The site on this DUF2218 domain-containing protein from Acidisoma posed a mixed chemical problem. Its largely helical surface was crowded with arginines and histidines, with hydrophobic side chains scattered among them, so a binder had to accommodate positive charge while covering nonpolar patches.

Target sequence: MTETVLTIAAGAEARWPTAMPARYMGQLCKHFAHRLRVTLNEKDGSIDFDTGRCVLQAESDVLVMRVEAVSEAELPRLQRVVLSHLQRFAFREMTEADLAAIAWVKA

Starting binder, a 116-residue nanobody: QLQLVESGGGLVQAGGSLRLSCTASGSTYSMGWFRQGPGKEREFVAYIDGDGSDTYYADSVKGRFTISRDNAKNTLYLQMNSLKSEDTAVYYCAADEEVQSDELVWGKGTRVTVSS

Here is the predicted structure of the unmutated complex.
Amino acid sequence: MTETVLTIAAGAEARWPTAMPARYMGQLCKHFAHRLRVTLNEKDGSIDFDTGRCVLQAESDVLVMRVEAVSEAELPRLQRVVLSHLQRFAFREMTEADLAAIAWVKA
Amino acid sequence: QLQLVESGGGLVQAGGSLRLSCTASGSTYSMGWFRQGPGKEREFVAYIDGDGSDTYYADSVKGRFTISRDNAKNTLYLQMNSLKSEDTAVYYCAADEEVQSDELVWGKGTRVTVSS
């Protein structure tokens, strides 16, 4: 069996202020690890999706999320996958308005 | 098309217990419970992964509520103990159809009223 290497054609990064960036990073990674390839360290992590990946960094008081996809068309879907799952764990800190206000900067 | 049907809601006195059930019409990856109290936004209650090994709870329900699932029956449960008046809400079952779902599928809800 040969693993196919994804060719990344689109990416974006968001920075979300939180007092608990490592906690939320861990919750995200643990959630996906049951079916997807995930790495998780104290201050960074990654999640391999079918059409892209999410790279995470837990900085002081900021969770940095970079989503990369095989196409511009797939990028918004992967962004929604990541953010909708983050909101479940961060519901006390992230309202629907906060979620909609997250700024993705194209890479 | 996945459908979720909740049951088990009702009227209960403070300090009492209820067990909610949610039956899915097909396969799910992760499932959870949300609730919406009078005049409030819908909020997360509890969440369980696809094989049942990891659970997550809102702080307001930790130690009082227990989420579980029976994959052979496609059924999600919420055991609610030591109920308080602030637990009064419509409780919604929600599920991911697959691991990379970008939207939850929602049930219609079941009403829980906790009286003093």

Every structure here, and every gain, loss or tie, was a computational estimate rather than a measurement. Each trial changed the template, meaning the best design so far. Changed residues belong to the nanobody, numbered sequentially rather than by an antibody scheme, and their contact partners belong to the target.

## Trial 1: Positions 30 and 96

The first trial changed serine 30 to aspartate and aspartate 96 to glutamate. Ser30 had grazed target His31, and Asp96 had formed a salt bridge with Arg88. The pair scored below the template. No reliable pose emerged, so contacts could not explain the drop.

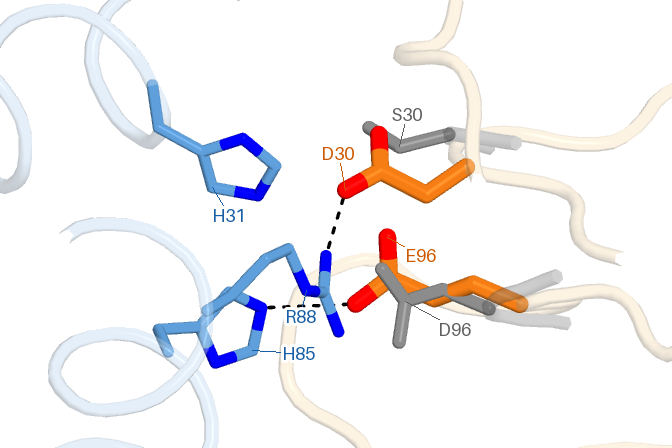
Aspartate 96 to glutamate and serine 30 to aspartate, with old side chains gray, new ones orange, and target His31, His85 and Arg88 blue. The close-ups each come from a single predicted structure, whose polar contacts are dashed; the description keeps to bonds found in a majority of the models.

## Trial 2: Positions 47 and 99

Next came tyrosine 47 to phenylalanine and valine 99 to isoleucine. Tyr47 had touched target His31 and hydrogen-bonded to Arg88, while Val99 lay against Arg35 and Leu36. The variant scored about level with the template. Phe47 kept only packing against Arg88, and Ile99 traded Leu36 for Phe32. A new salt bridge from binder Asp59 to target Arg92 may have offset the losses.

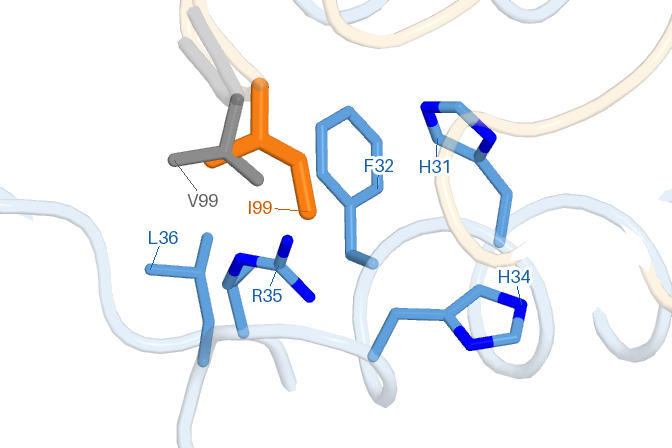
Valine 99 to isoleucine, beside target Phe32, Arg35 and Leu36.

## Trial 3: Position 100

Changing glutamine 100 to glutamate altered a residue that touched target Leu36, Phe49 and Asp50 and hydrogen-bonded to the Asp50 backbone. The result was roughly a tie. Glu100 gained a salt bridge and a backbone hydrogen bond with Arg77 but left Leu36, perhaps an even exchange.

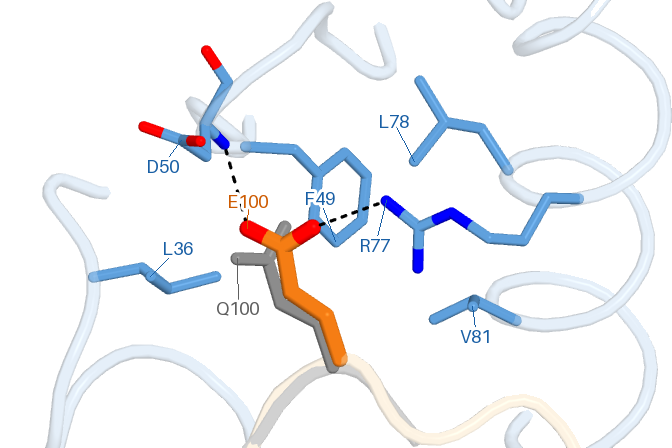
Glutamine 100 to glutamate, near target Phe49, Asp50 and Arg77.

## Trial 4: Positions 29 and 100

Tyrosine 29 to glycine accompanied glutamine 100 to aspartate. Tyr29 had rested against target His31 and Arg35, bonding to the His31 backbone, and Gln100 had bonded to Asp50. This design scored far below the template and lacked a dependable pose. Glycine may have cost packing and loosened the loop, though neither change was isolated.

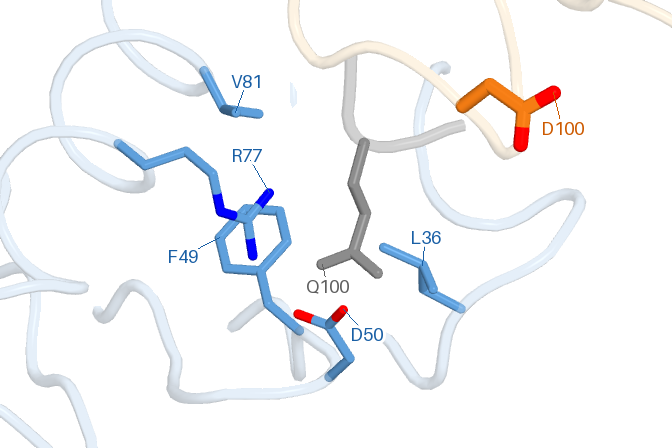
Glutamine 100 to aspartate, overlaid on the earlier pose near target Phe49, Asp50 and Arg77.

## Trial 5: Positions 96 and 104

Aspartate 96 to glutamate returned with leucine 104 to alanine. Both original residues had met target Arg88, one through charge and the other through packing. The combination scored below the template. Its placement was uncertain, but disturbing both neighbours of that arginine was a plausible cause.

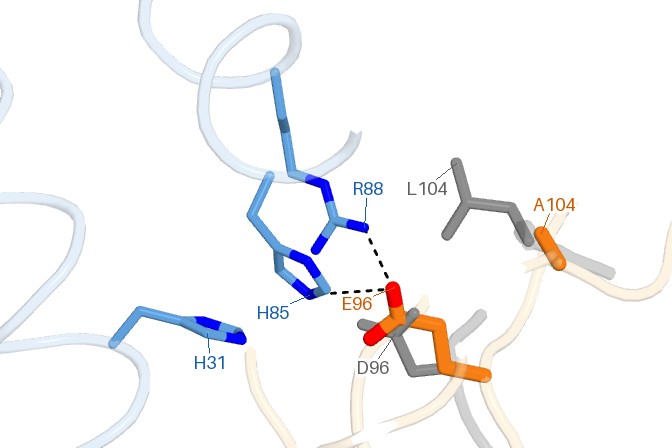
Aspartate 96 to glutamate and leucine 104 to alanine, near target His85 and Arg88.

## Trial 6: Positions 96 and 98

Aspartate 96 to glutamate was then paired with glutamate 98 to serine. Asp96 had bridged to target Arg88, whereas Glu98 had no consistent partner. The score fell below the template's, without a trustworthy pose. Glu96 was a recurring suspect, but it had not been tested alone.

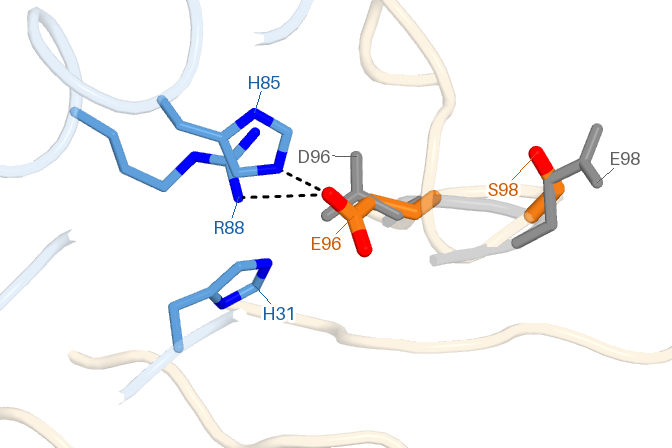
Aspartate 96 to glutamate and glutamate 98 to serine, near target His85 and Arg88.

## Trial 7: Positions 29 and 50

This trial changed tyrosine 29 to aspartate and glycine 50 to tryptophan. Tyr29 had leaned on target His31 and Arg35, while binder Gly50 made no lasting contact. The design scored above the template and replaced it.

Asp29 hydrogen-bonded to target His34 and Trp50 packed against it, while binder Asp49 let go of that histidine. Elsewhere, binder Asp59 bridged to Arg92 and binder Val99 reached Phe32. Giving His34 both a polar partner and an aromatic surface probably helped, though the contributions could not be separated.

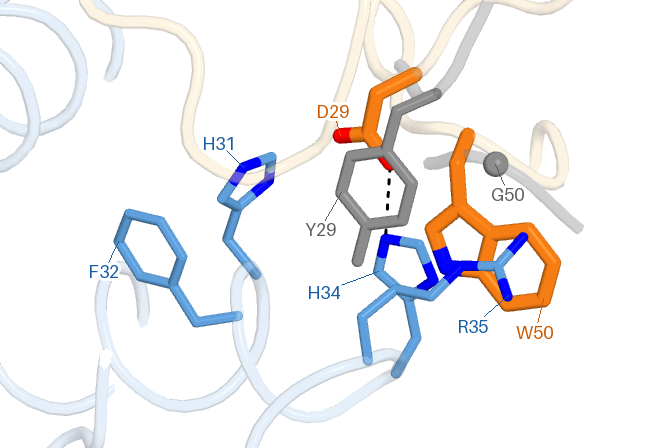
Tyrosine 29 to aspartate and glycine 50 to tryptophan, around target His31, His34 and Arg35.

## Trial 8: Position 99

On the new template, valine 99 to isoleucine enlarged a residue nestled among target Phe32, Arg35 and Leu36. It scored below the template. Ile99 kept those partners and added His31, so the contacts offered no clear explanation, although crowding was possible.

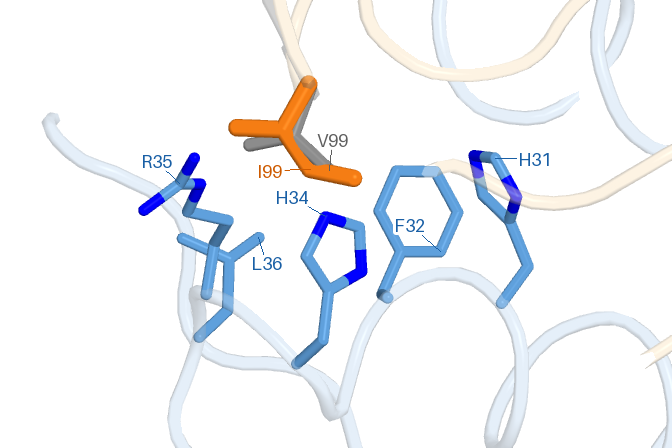
Valine 99 to isoleucine, among target His31, Phe32, Arg35 and Leu36.

## Trial 9: Position 100

Glutamine 100 to arginine replaced a contact with target Leu36, Phe49, Asp50 and, through the backbone, Arg77. The variant scored below the template. Arg100 formed a salt bridge with Asp50, but lost the bond to its backbone and brought positive charge near Arg77, which may have outweighed the gain.

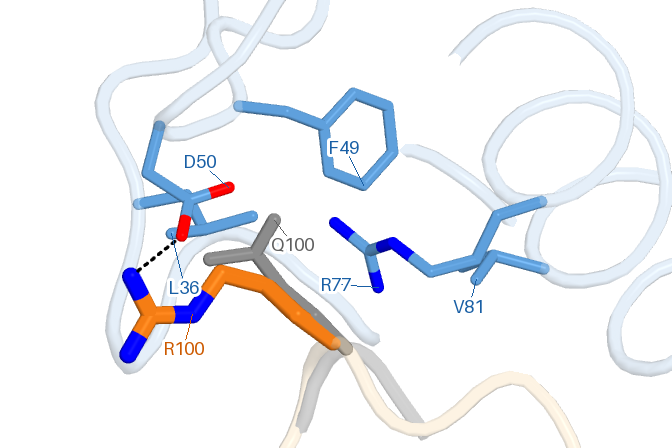
Glutamine 100 to arginine, near target Asp50 and Arg77.

## Trial 10: Positions 99 and 100

Valine 99 to leucine and glutamine 100 to tyrosine altered neighbours that together covered target Phe32, Arg35, Leu36, Phe49 and Asp50. The score dropped far below the template's. No pose was convincing, perhaps because this stretch could not accommodate the added bulk.

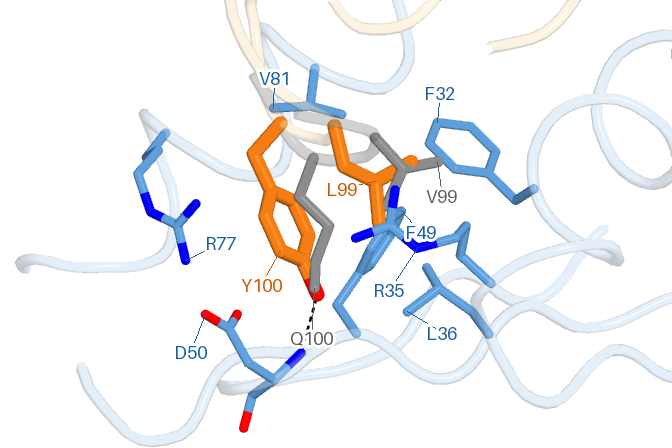
Glutamine 100 to tyrosine and valine 99 to leucine, near target Phe32, Leu36 and Phe49.

## Trial 11: Positions 56 and 102

Tyrosine 56 to serine came with aspartate 102 to tyrosine. Tyr56 had lain against target Phe89, and Asp102 had touched Arg77 and Val81 while bridging to Arg80. The pair scored far below the template and could not be placed reliably. Losing the aromatic contact, the charge pair or both was the likely cost.

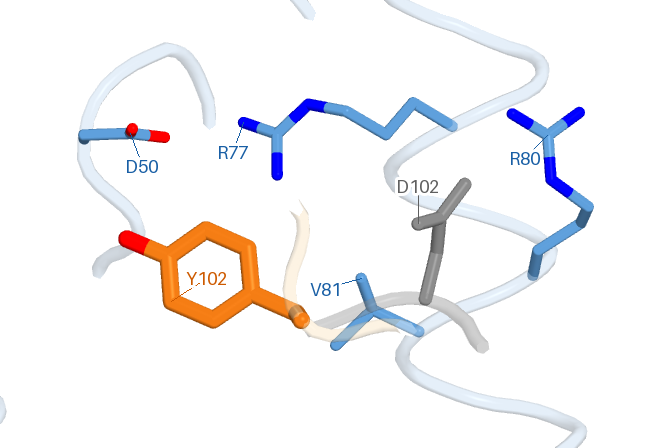
Aspartate 102 to tyrosine, overlaid on the earlier pose near target Arg77, Arg80 and Val81.

## Trial 12: Positions 30 and 100

Serine 30 to threonine and glutamine 100 to asparagine replaced hydrogen-bond partners of target His31 and Asp50, respectively. The score was essentially unchanged. Thr30 bonded to and packed against Arg88, possibly compensating for the shorter Asn100 losing Leu36 and Asp50.

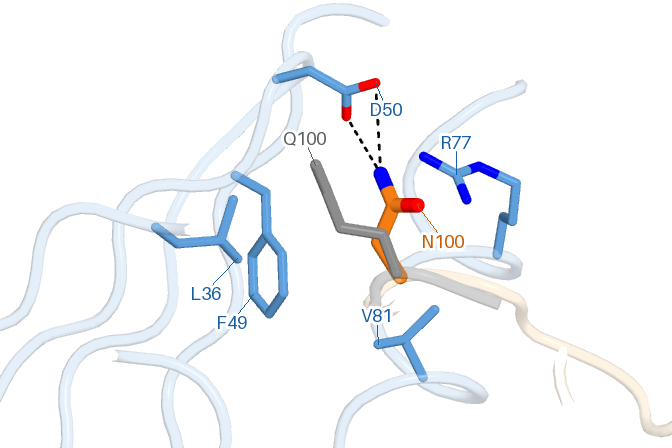
Glutamine 100 to asparagine, near target Leu36, Phe49 and Arg77.

## Trial 13: Positions 100 and 102

Glutamine 100 to aspartate was combined with aspartate 102 to glutamate. Gln100 had spanned target Leu36, Phe49 and Asp50, and Asp102 had met Arg77, Arg80 and Val81. This scored about even with the template. Asp100 bridged to Arg77 and Glu102 kept the Arg80 bridge, but lost packing against Leu36, Asp50 and Val81 may have cancelled any benefit.

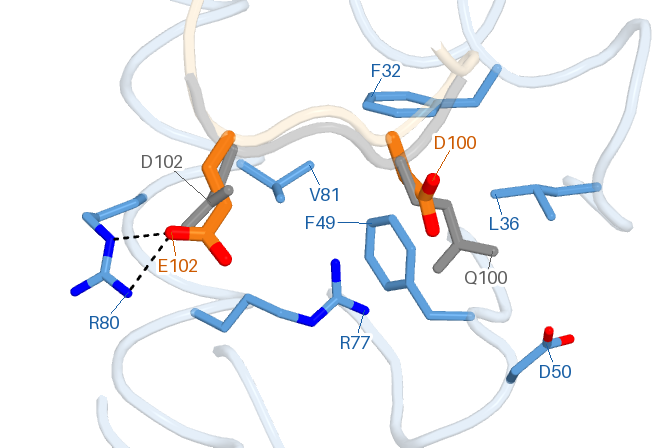
Glutamine 100 to aspartate and aspartate 102 to glutamate, near target Arg77 and Arg80.

## Trial 14: Positions 29 and 100

Aspartate 29 to serine joined glutamine 100 to aspartate. The old residues had hydrogen-bonded to target His34 and the Asp50 backbone, respectively. The design scored far below the template. Ser29 only brushed His31 and His34, while Asp100 again bridged to Arg77. Since Asp100 had just been tolerated, the lost His34 bond was the likelier cause.

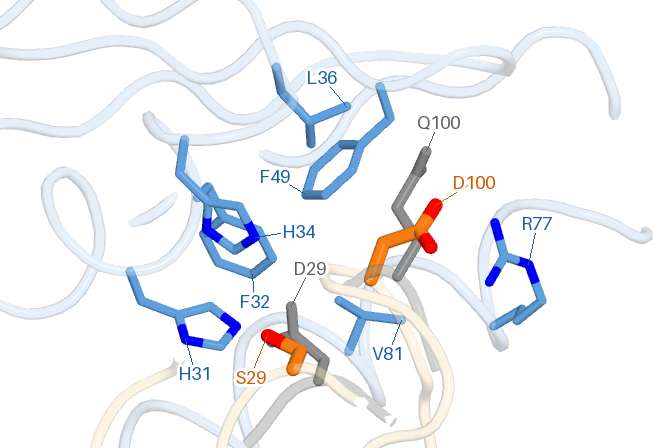
Glutamine 100 to aspartate and aspartate 29 to serine, with target His34, Phe49 and Arg77.

## Trial 15: Positions 29 and 98

Aspartate 29 to leucine was tried with glutamate 98 to serine. Asp29 had bonded to target His34, and Glu98 had no regular contact. The outcome lay far below the template, with no settled pose. Leucine's side chain cannot hydrogen-bond, which again suggested position 29 without clearing Ser98.

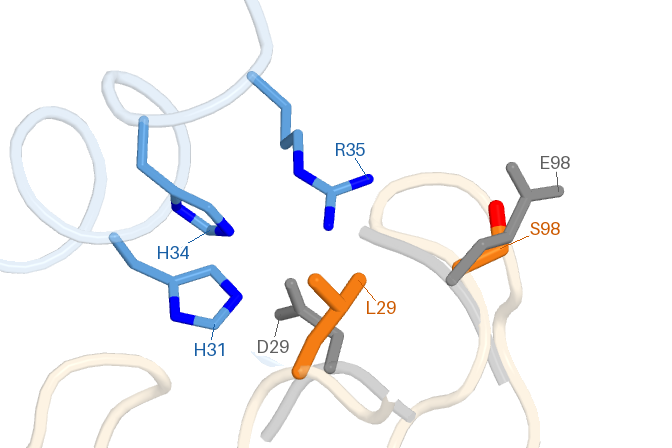
Aspartate 29 to leucine and glutamate 98 to serine, near target His31, His34 and Arg35.

## Trial 16: Position 99

Valine 99 to threonine put a hydroxyl where valine had touched target Phe32, Arg35 and Leu36. It scored below the template. Thr99 gained a hydrogen bond to His34 but lost Leu36, suggesting that nonpolar packing mattered more here.

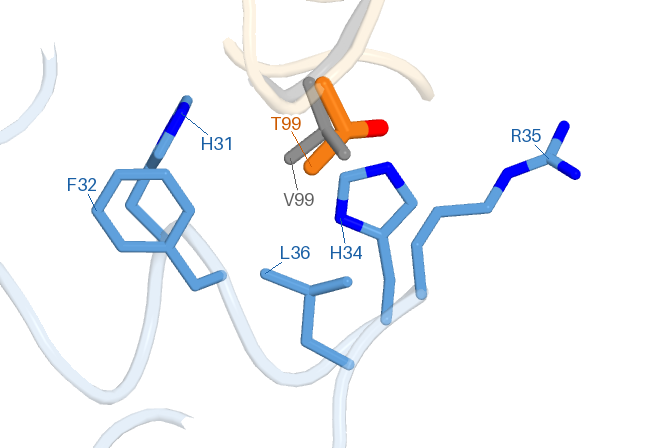
Valine 99 to threonine, among target Phe32, His34 and Leu36.

## Trial 17: Positions 47 and 100

Tyrosine 47 to phenylalanine accompanied glutamine 100 to aspartate. In this template Tyr47 simply rested against target Arg88, while Gln100 contacted Leu36, Phe49, Asp50 and Arg77. The pair scored above the template, and both changes were carried forward.

Phe47 preserved the Arg88 packing, and Asp100 kept Phe49 while adding a salt bridge to Arg77. Shedding an apparently unused hydroxyl and matching the arginine's charge could each have helped.

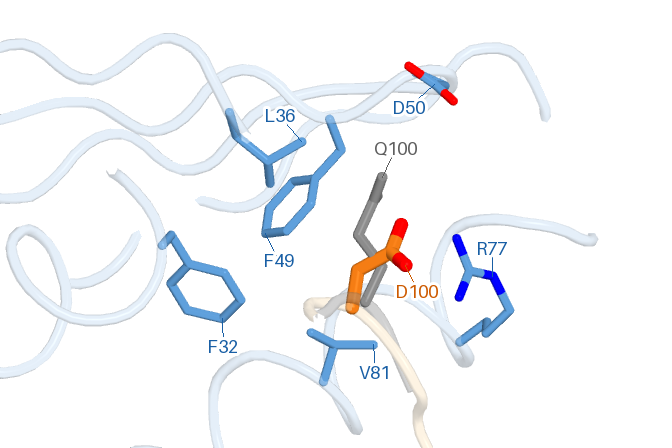
Glutamine 100 to aspartate, beside target Phe49 and Arg77.

## Trial 18: Position 96

Aspartate 96 to glutamate, now alone, lengthened the salt-bridge partner of target Arg88. It scored above the template and was kept. Glu96 retained that bridge and also packed against and hydrogen-bonded to His85, probably thanks to its extra methylene. The earlier losses with Glu96 may have reflected its companion changes or the older template.

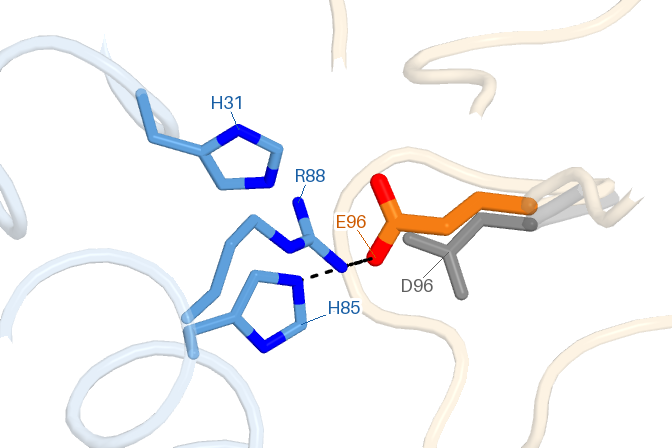
Aspartate 96 to glutamate, with target His31, His85 and Arg88.

## What the target wanted

The best design came from trial 18 and scored far above the start, with a moderately confident predicted interface. It carried Asp29, Phe47, Trp50, Glu96 and Asp100.

Final sequence: QLQLVESGGGLVQAGGSLRLSCTASGSTDSMGWFRQGPGKEREFVAFIDWDGSDTYYADSVKGRFTISRDNAKNTLYLQMNSLKSEDTAVYYCAAEEEVDSDELVWGKGTRVTVSS

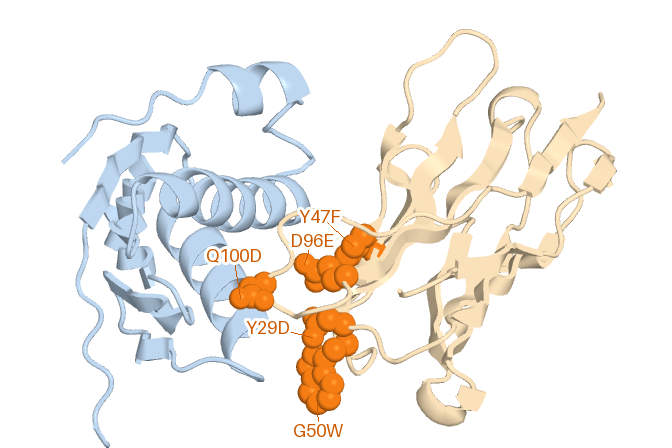
The final complex, with the target pale blue, the binder pale orange and side chains differing from the start as orange spheres.

The predictions favored acids facing the target's basic residues: binder Glu96 at Arg88 and His85, Asp102 at Arg80, and Asp100 beside Arg77, although that last salt bridge was not evident in the final model. Binder Asp54 and Asp59, never varied, paired with Lys30 and Arg92. Target His34 was best served by Asp29 and Trp50 together.

Between these polar anchors, the favored design placed a compact valine at 99 against target Phe32 and Leu36, and aromatic rings at 44, 47 and 56 against Phe91, Arg88 and Phe89. The predictions argued against larger or polar residues at 99, arginine at 100, and combinations that removed Asp29 or stripped Tyr56 and Asp102. They also favored retesting alone a change that had failed in company.